The target is an SseB family protein from Methanobrevibacter.

Target sequence: MICPRCDGNFRNNKPCDTCGITYEELIKSIRHDEMKKLFVKIGDMIEHHEDFTVEESLLAVELKNSSLLIPAKIVDGALGAMTVEDEKNRRFITLYTDIEEYENAKTGIEPLTNPFSEMVHLLDDRLEGFVINKDSVACEIPKNFLKKYFADDLRT

Starting binder, a nanobody numbered sequentially along its chain: QVQLQESGGGLVQAGGSLRLSCAASGILVKNSILAWYRQTPGKQRERIAIILLDGTISYVDSVKGRFTISRDDAKNTMYLQMNSLIPEDTAVYYCNLKPVGTTLRIAFWGRGTQVTVSS

Co-folded model of the target and the binder:
Amino acid sequence: MICPRCDGNFRNNKPCDTCGITYEELIKSIRHDEMKKLFVKIGDMIEHHEDFTVEESLLAVELKNSSLLIPAKIVDGALGAMTVEDEKNRRFITLYTDIEEYENAKTGIEPLTNPFSEMVHLLDDRLEGFVINKDSVACEIPKNFLKKYFADDLRT
Amino acid sequence: QVQLQESGGGLVQAGGSLRLSCAASGILVKNSILAWYRQTPGKQRERIAIILLDGTISYVDSVKGRFTISRDDAKNTMYLQMNSLIPEDTAVYYCNLKPVGTTLRIAFWGRGTQVTVSS
């Protein structure tokens, strides 16, 4: 796995071969406070029927520069990510901005981390998108957001 | 600041009733998808009742006929009337408000209120 801090490698449960961070230390260091502030601000703006185009584009930049926590297991070489359904039974991959959000979710799965732009490749026809921090101020990111800001990362 | 405050939880005998309230500030109940969730230790929160933007209401099977979700837009409050309670209804109950934008959806949670149903 590529280290998101320095582009080194995590191999065989060893620390990053370039910067020396352990995977556990990396997981605990992940924090996206500006992203969480944008969730709150956008929610308020949606409720007041305000144009949030600037804030939406700022969120896209935050996502492009982020590595998020994902409850997932590797099964037969493929990543099996935890999902939830919305009110229309559409399925979303669950992601978390930091370890506090992850632990509050009580998934029972050890967290993995990956750049958000790489995780966009996990979406298939059965999945609508992502939900970030579903147990606090949650942001649901559907495919139409991804088509606008992450078109190169979407296949098809 | 968006704040959601649940009230009306507590200890109740099986067969009894409770009415939960969720008072919202900094966000309007009338412009959001409204829901009640509950959570038991070691499990994920489950949605048990929802009001959609178009006013459509639905419930999970385990509470149909016993629970009623409603809202009072003038008081900026939503409610859950819980009748014929059974010990299996014991949980922390959370209100959830979801403003729905064209490209993004945001959801806010209350702090939760404990409901305990004794046999």

Every structure and every change in binding described here is predicted by computation rather than measured.

## Design 1: position 106

Consider Ile106→Pro, in the binder's CDR3 loop. It is predicted to hurt binding severely. Ile106 lies against the target's Phe39, Ile42 and Gly43, on a helix, and Cys139, on a strand. With proline, no reliable binding arrangement emerges. Proline probably fills this hydrophobic site poorly, and its ring may distort a stretch of backbone whose neighboring residues hydrogen-bond to the target's strand.

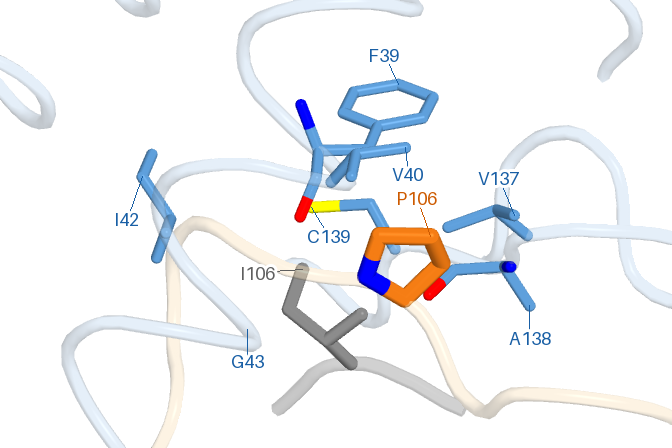
Ile106→Pro overlaid on the earlier pose near target Phe39, Ile42, Gly43 and Cys139, with the old side chain gray, the new one orange and target residues blue. In every panel, a dashed line is a polar contact in that particular model; the discussion ignores those that don't recur across predictions.

## Design 2: positions 31, 52, 102 and 103

The binder bearing Asn31→Asp, Leu52→Tyr, Thr102→Ser and Thr103→Ser is predicted to engage the target less tightly than the incumbent, the best design so far. In CDR1, Asp31 replaces a hydrogen bond to target Glu47 with a nearby like charge. In CDR2, Tyr52 still rests against target Glu87. In CDR3, Ser102 loses the backbone hydrogen bond to target Asn144, while Ser103 keeps its hydrogen bond to target Glu56 but not the packing. Repulsion is a plausible cost, though no single substitution can be blamed.

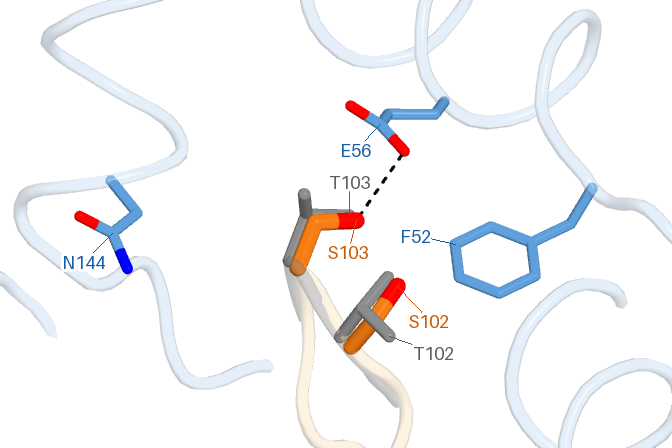
Thr102→Ser and Thr103→Ser with target Phe52, Glu56 and Asn144.

## Design 3: position 104

With Leu104→Val in CDR3, the binder is expected to bind less readily. Leucine reaches into a hydrophobic pocket formed by the target's Ile42, Leu59, Ile141 and Phe145, whereas valine retains only Phe145. Both side chains are nonpolar, so the likely difference is reach, valine being a carbon shorter and branched close to the backbone.

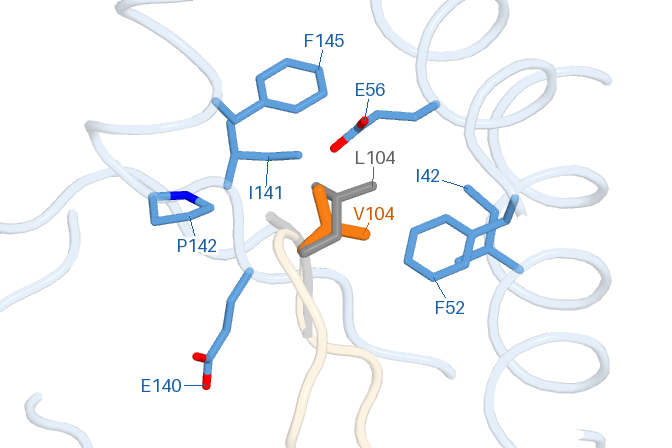
Leu104→Val with target Ile42, Ile141 and Phe145.

## Design 4: position 106

All told, the Ile106→Val variant binds more weakly in the prediction. Valine stays against target Gly43 but lets go of Phe39, Ile42 and Cys139, and binder Thr102 loses its backbone bond to target Asn144. Only a methyl group has been removed, which suggests that this site needs isoleucine's full length.

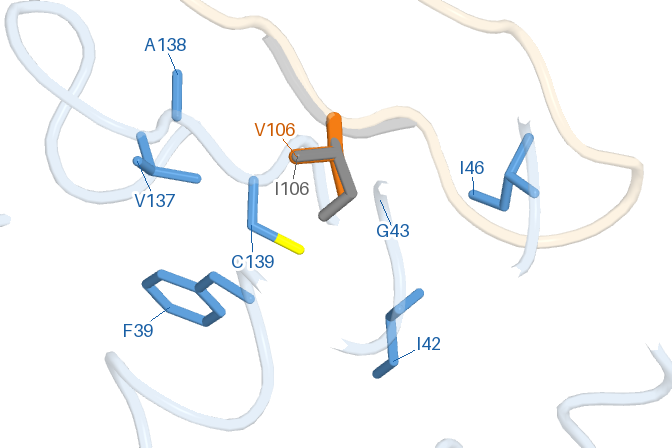
Ile106→Val with target Phe39, Ile42, Gly43 and Cys139.

## Design 5: position 105

In the Arg105→Phe variant, predicted recognition of the target is far poorer than in the incumbent. This CDR3 arginine forms salt bridges with the target's Asp86, Glu87 and Glu140, despite the nearby positive charge of target Arg90. Phenylalanine preserves the backbone hydrogen bond with Glu140 and lies against Glu140 and Pro142, but cannot pair with carboxylates. Its packing appears to be a poor substitute for charge.

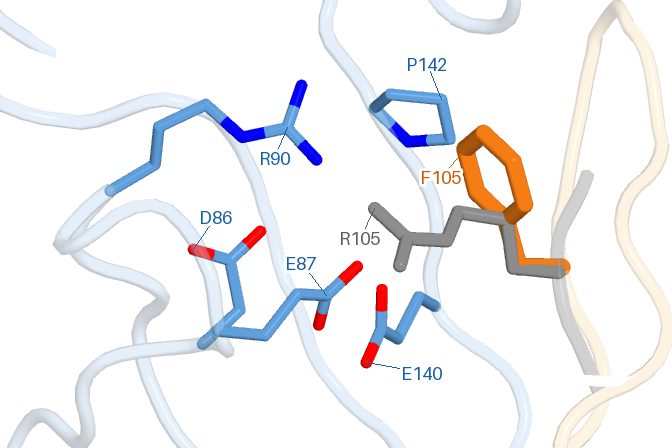
Arg105→Phe with target Asp86, Glu87, Arg90, Glu140 and Pro142.

## Design 6: position 27

Computationally, the binder carrying Ile27→Lys in CDR1 compares favorably with the incumbent, and it takes over that role. Ile27 rests against target Glu47, but lysine makes no persistent contact, so a salt bridge is not the explanation. Instead the binder's N-terminus settles onto the target, Gln1 against Val40 and Val2 against Glu47, with a backbone hydrogen bond from Val2 to Asp44. Other contacts lapse, including binder Ser32's hydrogen bond to Glu47. The benefit may be indirect, and the contacts do not establish its cause.

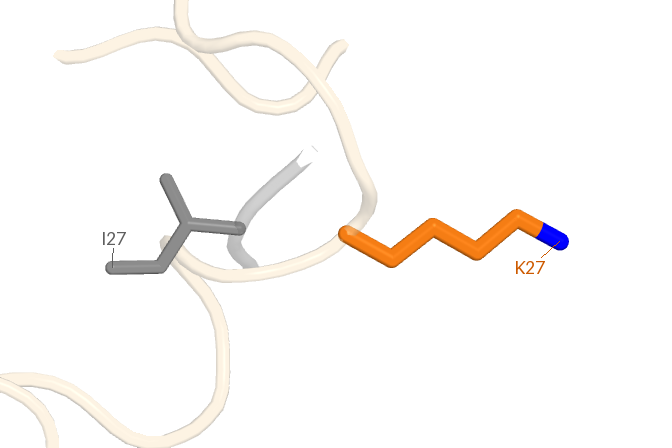
Ile27→Lys with the old binder overlaid on the new pose and no target residue close enough to be drawn.

## Design 7: position 107

Consider Ala107→Thr in CDR3. It is predicted to hurt binding badly. Threonine keeps alanine's backbone hydrogen bond with target Ala138 and adds packing against that residue. In the binder's framework, however, Gln44 loses its packing against target Lys106, and Arg45 its salt bridge with target Asp135. A branched side chain may crowd the closely paired backbones, although these changes do not fully explain so large a loss.

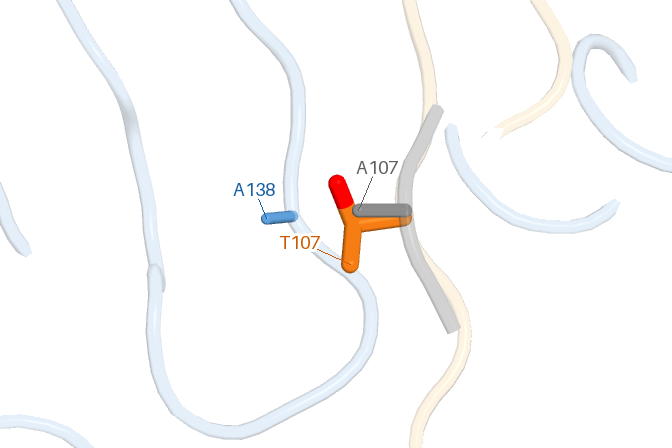
Ala107→Thr with target Ala138.

## Design 8: position 26

The binder bearing Gly26→Arg in CDR1 is predicted to engage the target less tightly than the incumbent. Glycine's backbone hydrogen bond to target Glu47 gives way to a salt bridge and packing with that residue, plus a hydrogen bond to target His48. Meanwhile, binder Ile106 loses touch with target Ile46. The new contacts look attractive and do not explain the result; the loop may depend on glycine's backbone freedom.

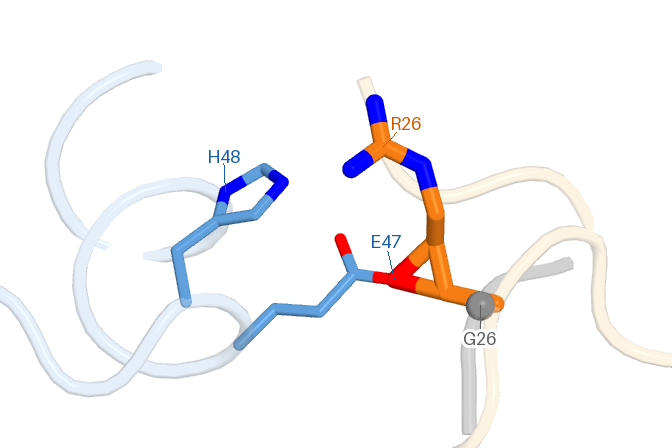
Gly26→Arg with target Glu47 and His48.

## Design 9: position 99

With Pro99→Leu in CDR3, the binder is expected to bind more readily, and this design becomes the incumbent, retaining Lys27. In the preceding incumbent, proline touches only target Ile46, while leucine spreads along the helix over Gly43, Ile46 and Glu47. Binder Gln44 also gains hydrogen bonds to target Ala105, Lys106 and Lys134, although Val2 and Gly26 release target Glu47. Better coverage of the helix, or relief from proline's backbone constraint, could account for the gain.

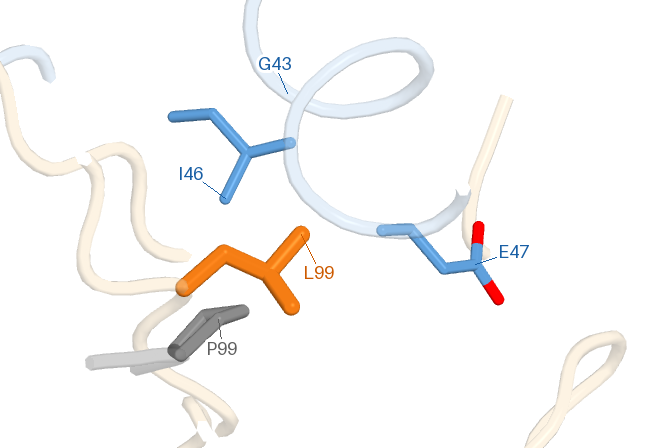
Pro99→Leu with target Gly43, Ile46 and Glu47.

## Design 10: position 99

All told, the Leu99→Val variant is predicted to bind about as strongly as the incumbent, so leucine stays. Valine still covers target Gly43 and Ile46 but falls short of Glu47. That contact therefore seems dispensable: in contrast to positions 104 and 106, this position accepts the shorter aliphatic side chain.

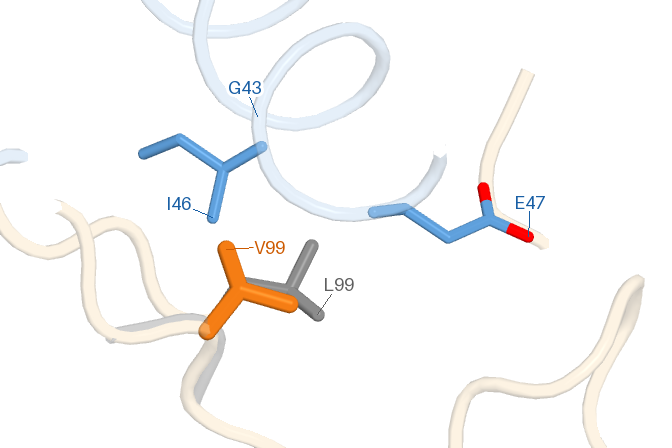
Leu99→Val with target Gly43, Ile46 and Glu47.

## Design 11: positions 29, 52, 98 and 101

In the variant combining Val29→Ile, Leu52→His, Lys98→Leu and Gly101→Trp, computed recognition is far poorer than in the incumbent. The binder shifts on the target, and none of the new residues holds a lasting contact. Val29 and Gly101 only graze the target to begin with, but Leu52's packing against target Glu87 disappears, as do Lys98's salt bridges to target Glu87 and Glu140. Binder Leu104 also withdraws from target Ile42 and Leu59. Lost charge and tryptophan's bulk are both plausible causes, and they cannot be separated here.

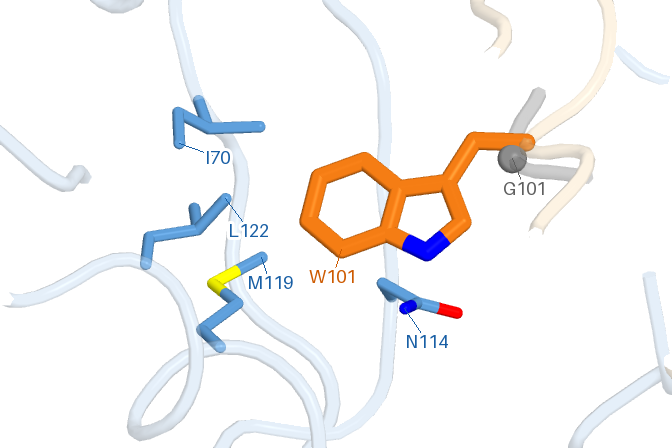
Gly101→Trp with the old binder overlaid on the new pose, near target Ile70, Asn114, Met119 and Leu122.

## Design 12: position 102

Computationally, the binder carrying Thr102→Ser alone binds comparably to the incumbent, which stays. Serine maintains the hydrogen bond to target Asn144. Because that bond comes from the binder's backbone, threonine's methyl group probably matters little. This also makes Ser102 a less likely culprit in Design 2, although the surrounding sequence differs.

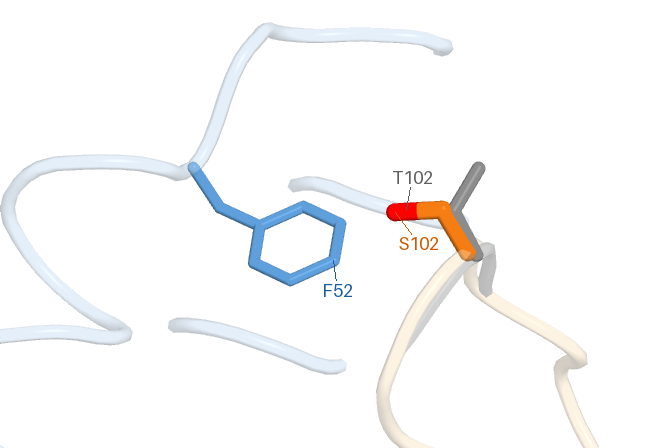
Thr102→Ser with target Phe52.

## Design 13: position 108

Consider Phe108→Pro in CDR3. It is predicted to hurt binding severely. Phenylalanine lies against target Gly43 and Val137, and the proline variant has no dependable docked structure. Besides removing the aromatic surface, proline may bend the backbone between binder Ala107 and Trp109, both of which hydrogen-bond to the target's main chain.

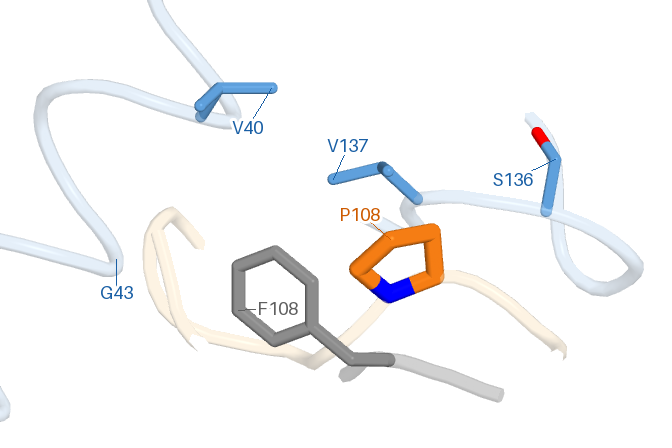
Phe108→Pro overlaid on the earlier pose near target Val40, Gly43, Ser136 and Val137.

## Design 14: positions 98, 101, 102 and 104

The binder bearing Lys98→Tyr, Gly101→Ile, Thr102→Lys and Leu104→Pro is predicted to engage the target far less tightly than the incumbent. The model cannot place it with confidence. These CDR3 substitutions remove both the charge that pairs with target Glu87 and Glu140 and the leucine that fills the hydrophobic pocket, while adding bulk at positions 101 and 102. The outcome is consistent with Designs 3 and 11 but isolates no cause.

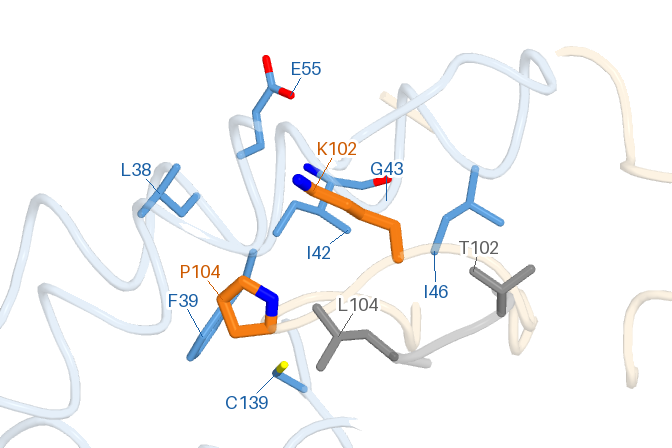
Leu104→Pro and Thr102→Lys overlaid on the earlier pose near target Phe39, Ile42, Ile46 and Glu55.

## Design 15: positions 27, 32, 52 and 102

With Lys27→Ile, Ser32→Lys, Leu52→Arg and Thr102→Asp together, the binder is expected to bind more readily, and this design becomes the incumbent. The restored Ile27 rests against target Glu47 again, and Lys32 forms a salt bridge with it where serine had no stable contact. Arg52 keeps leucine's packing against target Glu87 and adds a hydrogen bond to its backbone. Asp102 preserves the backbone bond to target Asn144. Positive side chains beside acidic residues plausibly help, but the gain belongs to the set, and it shows that Lys27 is not required.

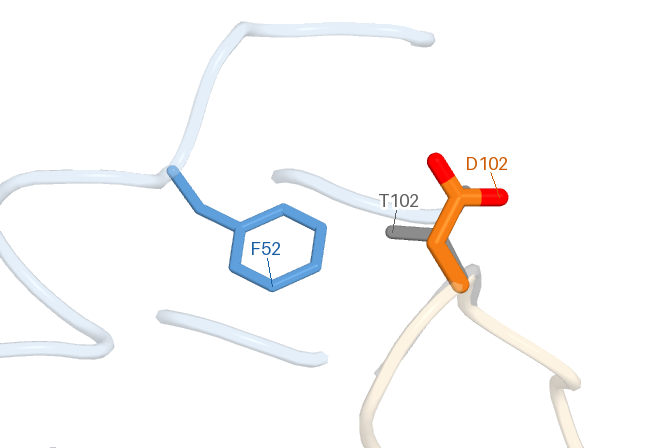
Thr102→Asp with target Phe52.

## What the target favors

Design 15 is the best overall, with a confidently modelled interface and predicted binding far better than that of the starting binder. It carries Ser32→Lys, Leu52→Arg, Pro99→Leu and Thr102→Asp, with position 27 back at isoleucine.

Final sequence: QVQLQESGGGLVQAGGSLRLSCAASGILVKNKILAWYRQTPGKQRERIAIIRLDGTISYVDSVKGRFTISRDDAKNTMYLQMNSLIPEDTAVYYCNLKLVGDTLRIAFWGRGTQVTVSS

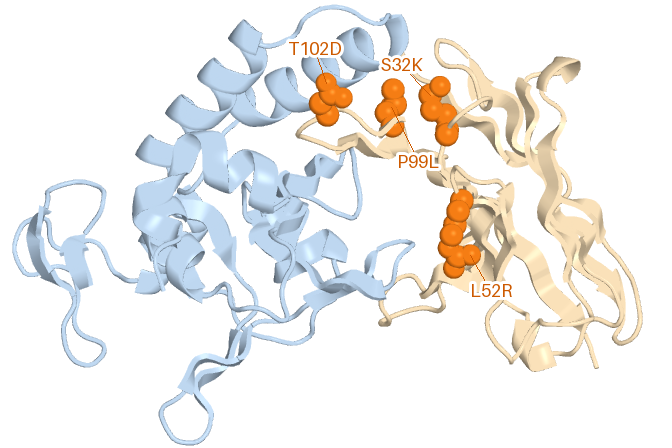
The whole final complex, with the target pale blue, the binder pale orange and the side chains that differ from the start as orange spheres.

The predictions favor a binder whose CDR3 carries the interface by combining hydrophobic fit with positive charge. Leu104 and Ile106 need their full reach into the nonpolar surface around target Ile42. Arg105 pairs with the target's acidic Asp86, Glu87 and Glu140, supported by Lys98, whose replacement is tested only in combinations. Position 107 does better with alanine than threonine, and position 108 with phenylalanine than proline. Position 99 accepts leucine or valine against the target's helix, and position 102, which bonds through its backbone, accommodates threonine, serine or aspartate.

Outside CDR3, the predictions favor keeping Gly26 and, as part of a combination, placing Lys32 by target Glu47 and Arg52 by target Glu87. They weigh against proline at 106 or 108, valine at 104 or 106, loss of the positive charge at 105 and, more tentatively, an acidic residue facing target Glu47.